Mutations in a minibinder against the Mos1 transposase HTH domain-containing protein

The starting design was a 64-residue minibinder of three helices, set against the Mos1 transposase HTH domain-containing protein of Rhynchophorus ferrugineus. Its second helix supplied most of the contacts, with support from the third and little from the first. All structures and effects on binding were computed, not measured.

Target sequence: MDKIDKKEFRVLIKYCFLKRKNTFEAKTWLDAEFPDTATGKSTIKDWYAKFRYGEMSTEDTQKRLLTTKIFLKIHKMILNDRKLKLKEIADTLKISTERVHHIIHEYLGMRKWVPREPTFDQK

Starting design: SRVERVKRIYRRKLRELRRLMKRGDPRDYRRIEELIFEMMDLIEYLVAQGHKELYDEFMKVVEQ

The predicted pose of the binder on its target:
Amino acid sequence: MDKIDKKEFRVLIKYCFLKRKNTFEAKTWLDAEFPDTATGKSTIKDWYAKFRYGEMSTEDTQKRLLTTKIFLKIHKMILNDRKLKLKEIADTLKISTERVHHIIHEYLGMRKWVPREPTFDQK
Amino acid sequence: SRVERVKRIYRRKLRELRRLMKRGDPRDYRRIEELIFEMMDLIEYLVAQGHKELYDEFMKVVEQ
Repeated sequence: MDKIDKKEFRVLIKYCFLKRKNTFEAKTWLDAEFPDTATGKSTIKDWYAKFRYGEMSTEDTQKRLLTTKIFLKIHKMILNDRKLKLKEIADTLKISTERVHHIIHEYLGMRKWVPREPTFDQK
Repeated sequence: SRVERVKRIYRRKLRELRRLMKRGDPRDYRRIEELIFEMMDLIEYLVAQGHKELYDEFMKVVEQ
């Protein structure tokens, strides 16, 4: 029995996205075509959100990049002073503490190797 | 050495990031974000090894 590996499955979900299948239609098709590799609708929804990011309008992608730049500034500040409070960061960047918290929370989950930083240089 | 290997990876990624930032093509914005996150992990290590100037260089490229 041949199971589709994770990289091949991502390609199939991308195909469904490009054919404009909604997540229900995509799950139905994938379950029928590849019954041994069942995936949850939430997994498909996560990939669709990621692919939709690549189709965002120029204005939306510029706003996203600006937010990423703000996160980088926050990262640098924390790296230089690990005792900083959210209020101090917000005051320095001239944005609300709620905005700082939101940016930090959103971006902590997006870093690829956060749990294992040493693997890129431990050989 | 490990530091020198990480520096080479960092410099390669910085060149790609600088090129993409200069072009300003919205189709590259996802790759730009990926590069920034990959480079943040590298820069955390390099700064810990005493190379704070590399973070300043990284910030200059991003802020353009």

Binder helix 2 ran along the target's helical surface from T61 to L79, with binder F37 against target F71, Y107, M110 and R111. Helix 3 covered target K69 to K76. Each design below was made from, and compared with, the best so far, called the template. Mutated positions always belong to the binder.

The first design changed E to M at position 33 and E to Q at position 34, both in helix 2. E33 had hydrogen-bonded to target Y53 and T68 and formed a salt bridge with R64; E34 had no stable partner. Predicted affinity came out far ahead of the starting design. The binder shifted, M33 packed against target Y53, R64 and L65, and Q34 hydrogen-bonded to the backbone of target P115. A flexible nonpolar chain may have suited this partly hydrophobic site better than a carboxylate, although either mutation could have contributed. This design became the template.

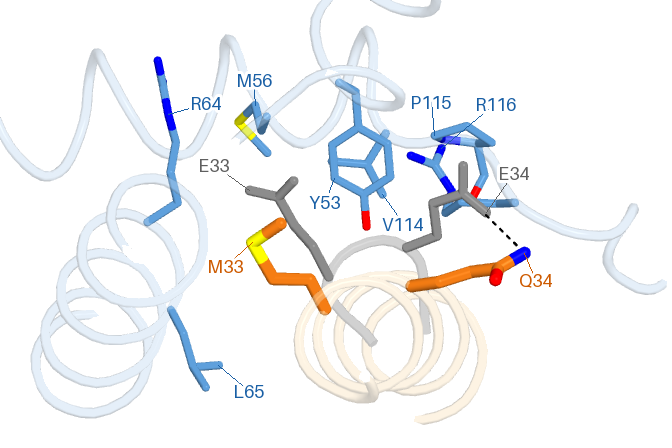
E to M at position 33 and E to Q at position 34 near target Y53, R64, L65 and P115, with old side chains gray, new ones orange and target residues blue. Only one of the repeated predictions is pictured each time, with dashes for its possible hydrogen bonds; some don't hold up in repeat predictions, and the text doesn't count them.

The next design combined D to Y at position 41 with Y to F at position 55. D41 had formed salt bridges with target R111 and R116, while Y55, in helix 3, had hydrogen-bonded to target H75 and rested on K76 and L79. The pair was predicted to hurt binding severely. No reliable docking arrangement emerged, so new contacts could not be assigned. Removing both a charge that matched two arginines and a hydrogen-bonding hydroxyl was a plausible cause.

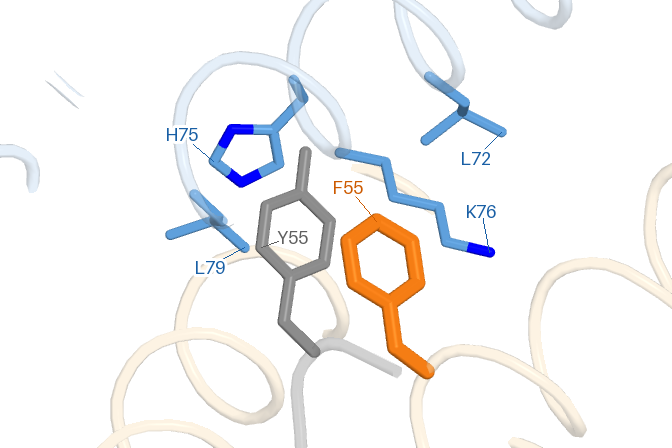
Y to F at position 55, with target L72, H75, K76 and L79.

Another design changed R to D at position 30 and E to D at position 63. R30 had contacted target Y53, M56 and T61, whereas E63 only grazed target K73. In the model, the mutations appeared to be neutral. D30 had no lasting contact and D63 brushed target K69, while binder Y29 and M33 found new partners. The contacts of R30 therefore seemed replaceable. The template was retained.

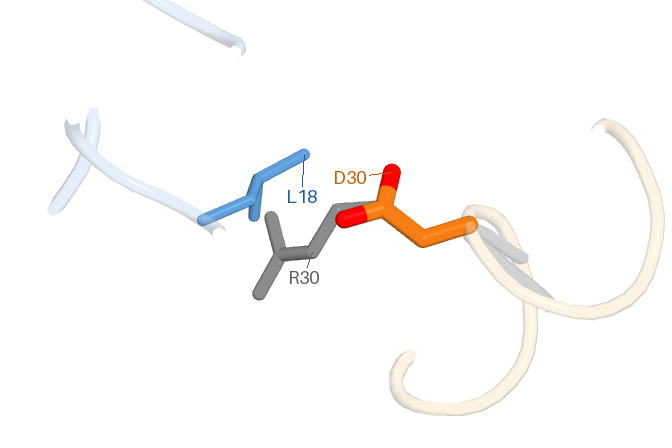
R to D at position 30, with the old binder laid onto the new pose and target L18 drawn.

Three mutations were then combined: R to E at position 5, E to K at position 38 and K to G at position 52. R5 and K52 had made little or no contact. E38 had packed on target R116 and hydrogen-bonded to the backbone of E117, close to that residue's like charge. The complex was predicted to bind less tightly than the template. K38 made only glancing contact with target P115 and E117, the Q34 hydrogen bond disappeared, and E5 and G52 added almost nothing. Lysine may have been unwelcome beside target R116, or glycine may have loosened helix 3.

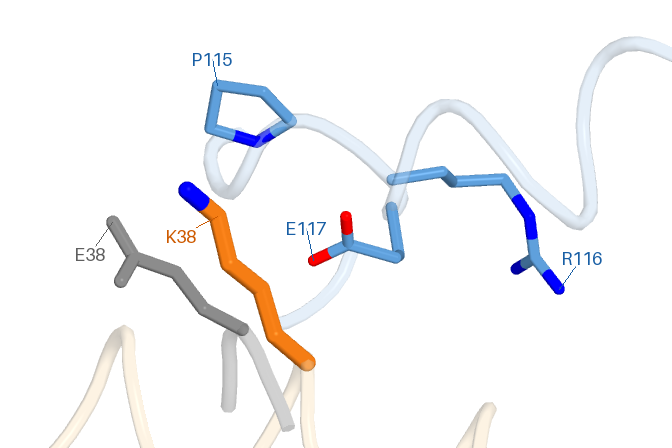
E to K at position 38, with target P115, R116 and E117.

The following design changed V to L at position 6 and F to Y at position 37. V6 had touched target F120, and F37 had sat among target Y107, M110, R111, V114 and R116. The modelled interface bound far worse. L6 lost the contact with F120, and Y37 kept only Y107 and M110. The added hydroxyl may have fitted poorly in a site suited to a plain aromatic ring, though the loss at position 6 could also have mattered.

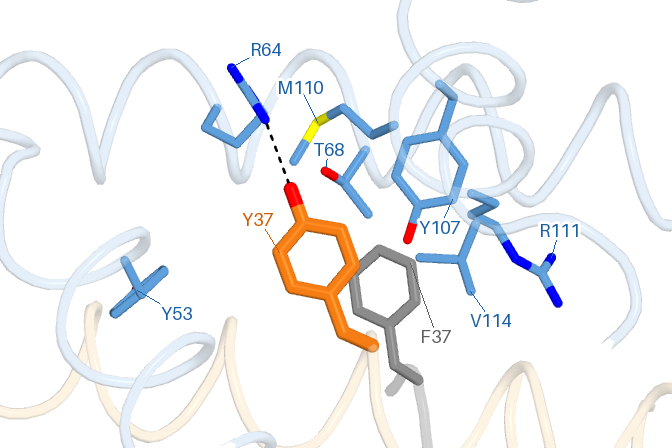
F to Y at position 37, with target Y107, M110, R111 and V114.

R to D at position 30 was next paired with M to I at position 33. R30 had reached target Y53, M56 and T61, and M33 had lain against Y53, R64 and L65. Computed affinity fell behind the template. The binder moved, D30 formed a salt bridge with target R64, and I33 exchanged target Y53 for T68. Because D30 had been tolerated in an earlier design, suspicion fell on isoleucine, which is shorter than methionine and branches near the backbone.

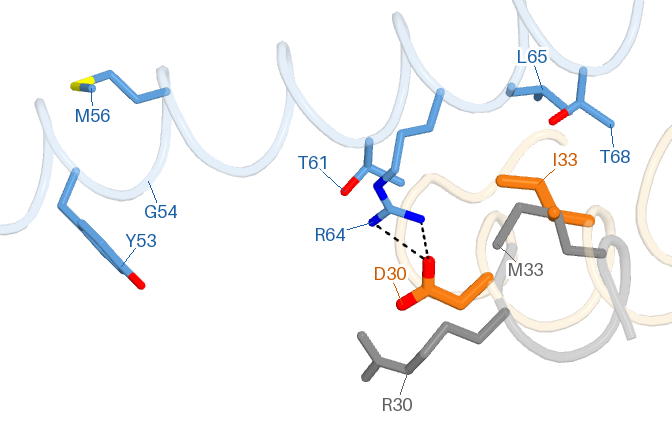
M to I at position 33 and R to D at position 30, with target Y53, R64, L65 and T68.

A further design carried R to E at position 2, Y to E at position 29 and M to I at position 33. R2 had hydrogen-bonded to the backbone of target D121, Y29 had covered target T61, Q62 and L65, and M33 had touched Y53, R64 and L65. Together these were predicted to hurt binding greatly. In a shifted pose, E2 touched target F120, I33 again traded Y53 for T68, and E29 kept T61 and paired with R64. That salt bridge apparently could not offset the lost packing at position 29 and the other changes.

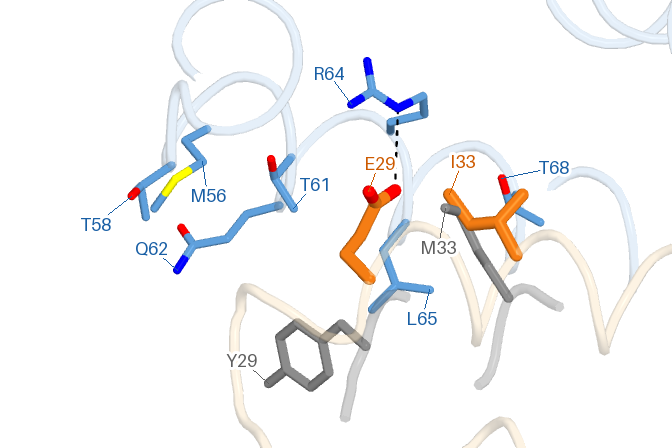
M to I at position 33 and Y to E at position 29, with target T61, Q62, R64 and L65.

The next mutations were R to Y at position 30 and E to V at position 38. R30 had engaged target Y53, M56 and T61, and E38 had engaged R116 and E117. The modelled effect appeared to be neutral. The binder repositioned, with Y30 on target Y53 and V38 on R116. Neither original charge seemed essential, and the template stayed as it was.

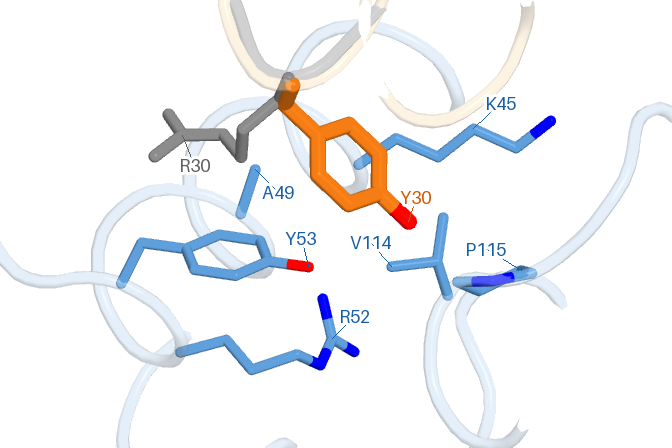
R to Y at position 30, with the old binder laid onto the new pose and target R52, Y53, V114 and P115 drawn.

R to Y at position 5 was then combined with M to A at position 33. R5 had no consistent partner, while M33 had packed on target Y53, R64 and L65. The complex was expected to bind far less tightly, and the binder could not be placed with confidence. Alanine was probably too small to fill the space methionine had occupied, although an effect of Y5 was not excluded.

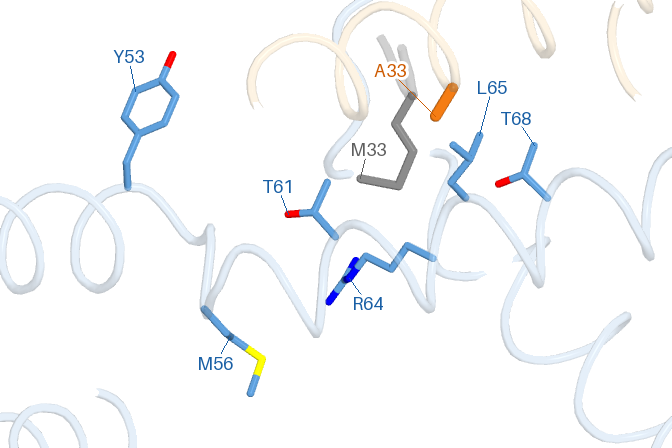
M to A at position 33, with target Y53, R64, L65 and T68.

In helix 3, M to L at position 59 was paired with V to M at position 62. Both old residues had rested on target L72, and V62 also on K69. The interface was predicted to bind better. L59 touched target L72 and K73, and M62 touched L72. Elsewhere, binder M21 reached target L65 and Y29 reached M56 and R64, while R30 lost its hydrogen bonds. The local changes were small, so the gain may have come from a resettling of the whole interface. This design became the template.

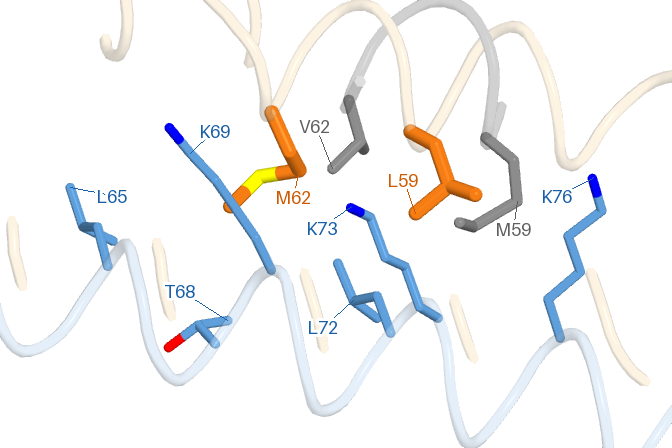
M to L at position 59 and V to M at position 62, with target K69, L72 and K73.

The following design changed F to L at position 37 and V to E at position 47. F37 had contacted target Y107, M110, R111, V114 and R116, and V47 had touched L79. Predicted affinity came out far behind. L37 lost target M110 and R116, while E47 kept L79 and gained a salt bridge with target R82. As with tyrosine, the replacement at position 37 engaged less of the site, suggesting a preference for the shape of phenylalanine.

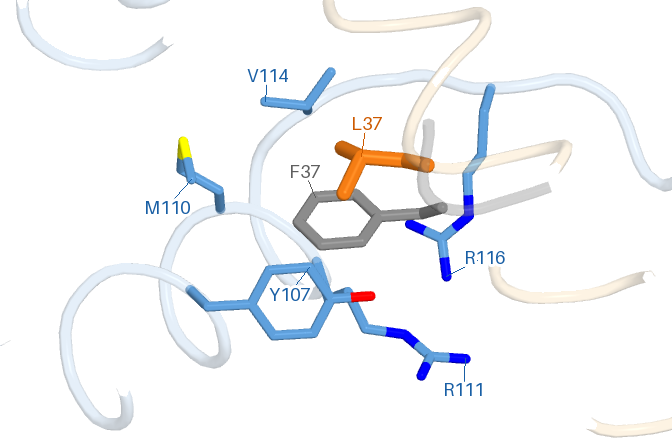
F to L at position 37, with target Y107, M110, R111, V114 and R116.

Another design introduced P to W at position 26, I to M at position 32 and M to Q at position 33. P26 had lain on target S57 and T58, I32 had skimmed L65, and M33 now packed on T68 and Y107. The set was predicted to hurt binding badly. W26 kept only target T58, M32 packed on L65, and Q33 hydrogen-bonded to T68 without packing on Y107. A polar group at position 33 again seemed a poor substitute for methionine, though replacing the proline may also have disturbed helix 2.

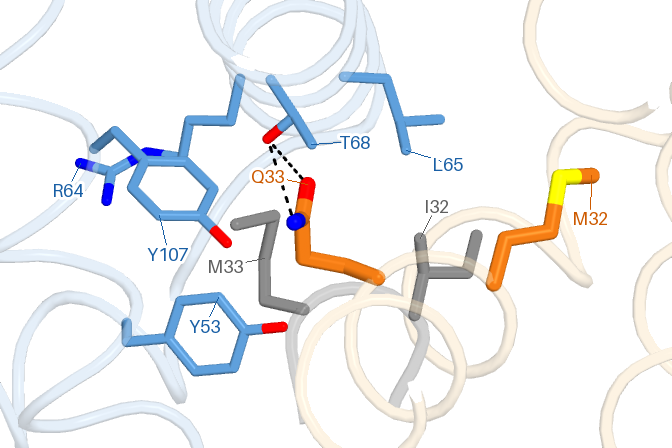
M to Q at position 33 and I to M at position 32, with target L65, T68 and Y107.

The next design changed K to R at position 13, in helix 1, and I to L at position 36. K13 had formed a salt bridge with target E117, and I36 had packed on target L72. In the model, these mutations appeared to compromise binding. R13 only brushed E117, and L36 moved to target T68, which binder M33 ceased to touch. Charge and hydrophobicity were conserved, so side-chain geometry was the likelier explanation.

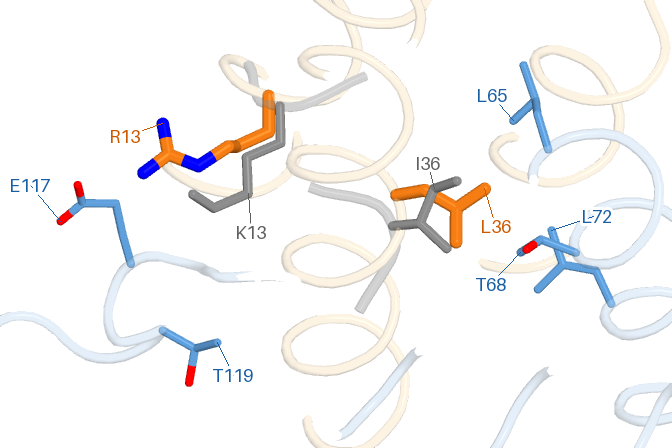
I to L at position 36 and K to R at position 13, with target T68, L72 and E117.

Y to L at position 29, E to Q at position 38 and F to L at position 58 were then made together. Y29 had covered target M56, T61, R64 and L65, E38 had sat by R116 and E117, and F58 had touched L72. The complex was predicted to bind more tightly than the template. L29 kept all its partners but M56, L58 kept L72, and Q38 took over from Q34 in hydrogen-bonding to the backbone of target P115. Binder I9 and K13 also packed on target E117. Removing a negative charge beside E117 may have helped, but valine at position 38 had brought no gain in its design, so that alone was an incomplete explanation. This design became the template.

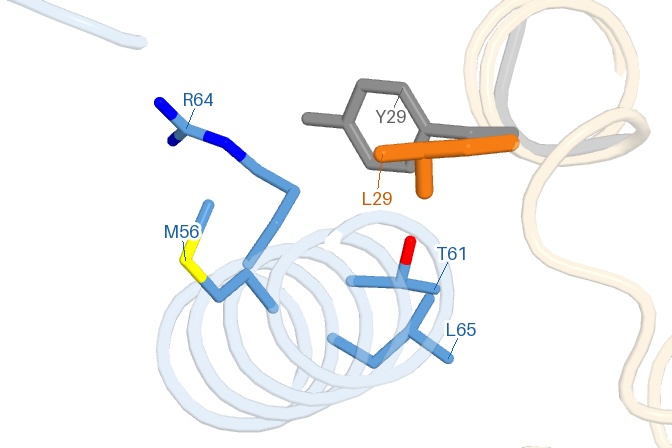
Y to L at position 29, with target M56, T61, R64 and L65.

A further design changed Q to Y at position 38 and Y to V at position 55. Q38 had bonded to the backbone of target P115. Y55 had spanned target L72, H75, K76 and L79, with hydrogen bonds to H75 and the L72 backbone. The computed interface bound far worse. Y38 lay along target E117, P118 and T119, helix 1 lost packing on E117, and V55 touched only K76. Valine offered neither the reach nor the hydroxyl of tyrosine, which probably contributed.

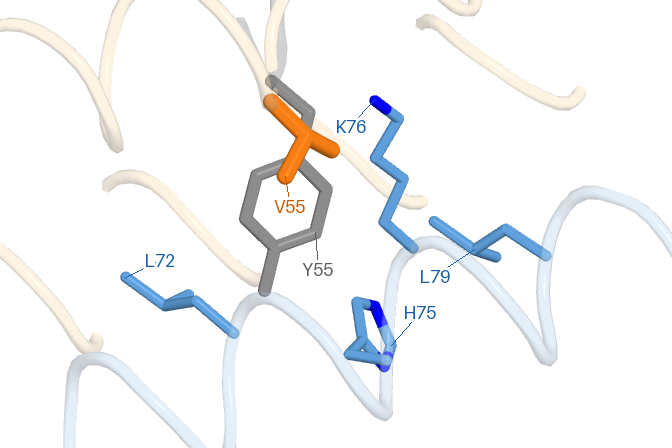
Y to V at position 55, with target L72, H75, K76 and L79.

Next came L to Y at position 29, M to I at position 33 and Q to E at position 38. L29 had packed on target T61, R64 and L65, M33 on R64, T68 and Y107, and Q38 had bonded to P115. Predicted affinity came out far behind the template. Y29 traded target R64 for Q62, and I33 touched Y53, T61, R64, L65 and V114 but left T68 and Y107. E38 returned beside target E117, which lost its packing with binder I9 and K13 and its salt bridge with K13. Charge repulsion and a poorer fit of isoleucine may both have counted.

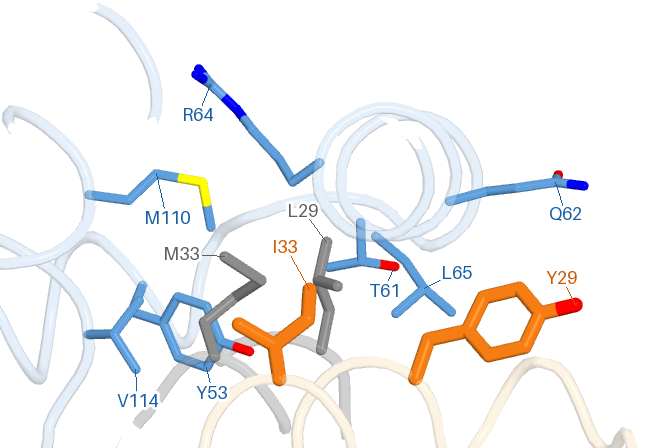
M to I at position 33 and L to Y at position 29, with target Y53, T61, R64, L65 and V114.

The best design overall was thus the template carrying L29, M33, Q34, Q38, L58, L59 and M62. It was predicted to bind far better than the starting design, with a confidently modelled interface.

Final design: SRVERVKRIYRRKLRELRRLMKRGDPRDLRRIMQLIFQMMDLIEYLVAQGHKELYDELLKVMEQ

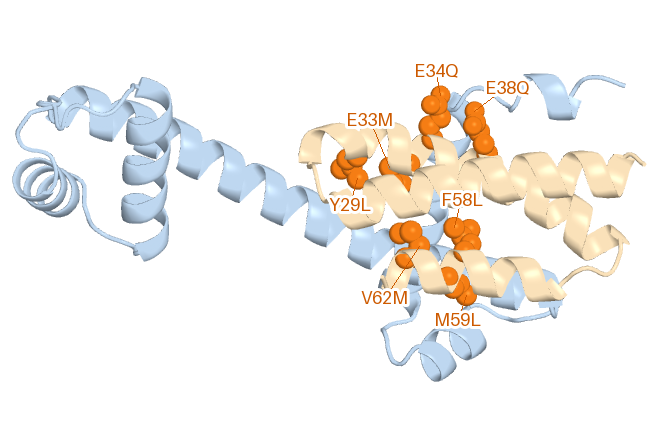
The final complex, with the target pale blue, the binder pale orange and the side chains that differ from the start as orange spheres.

The predictions favored a nonpolar core on binder helix 2: leucine at position 29 against target T61, R64 and L65, methionine at 33 between R64, T68 and Y107, and phenylalanine at 37 among Y107, M110, R111 and V114. Binder I36, M40, L58 and L59 covered target L72, with M62 nearby, and Y55 supplied both a ring and a hydroxyl at target H75. Around this core, the favored design placed binder D41 and E44 against target R111, K13 against target E117, and a neutral glutamine at position 38 by the P115 backbone. Position 30 tolerated quite different side chains. The predictions argued against small, branched or polar residues at position 33, against replacing F37, D41 or Y55, and against giving up packing for a new salt bridge. Since every design carried several mutations, these preferences remained inferences from combinations.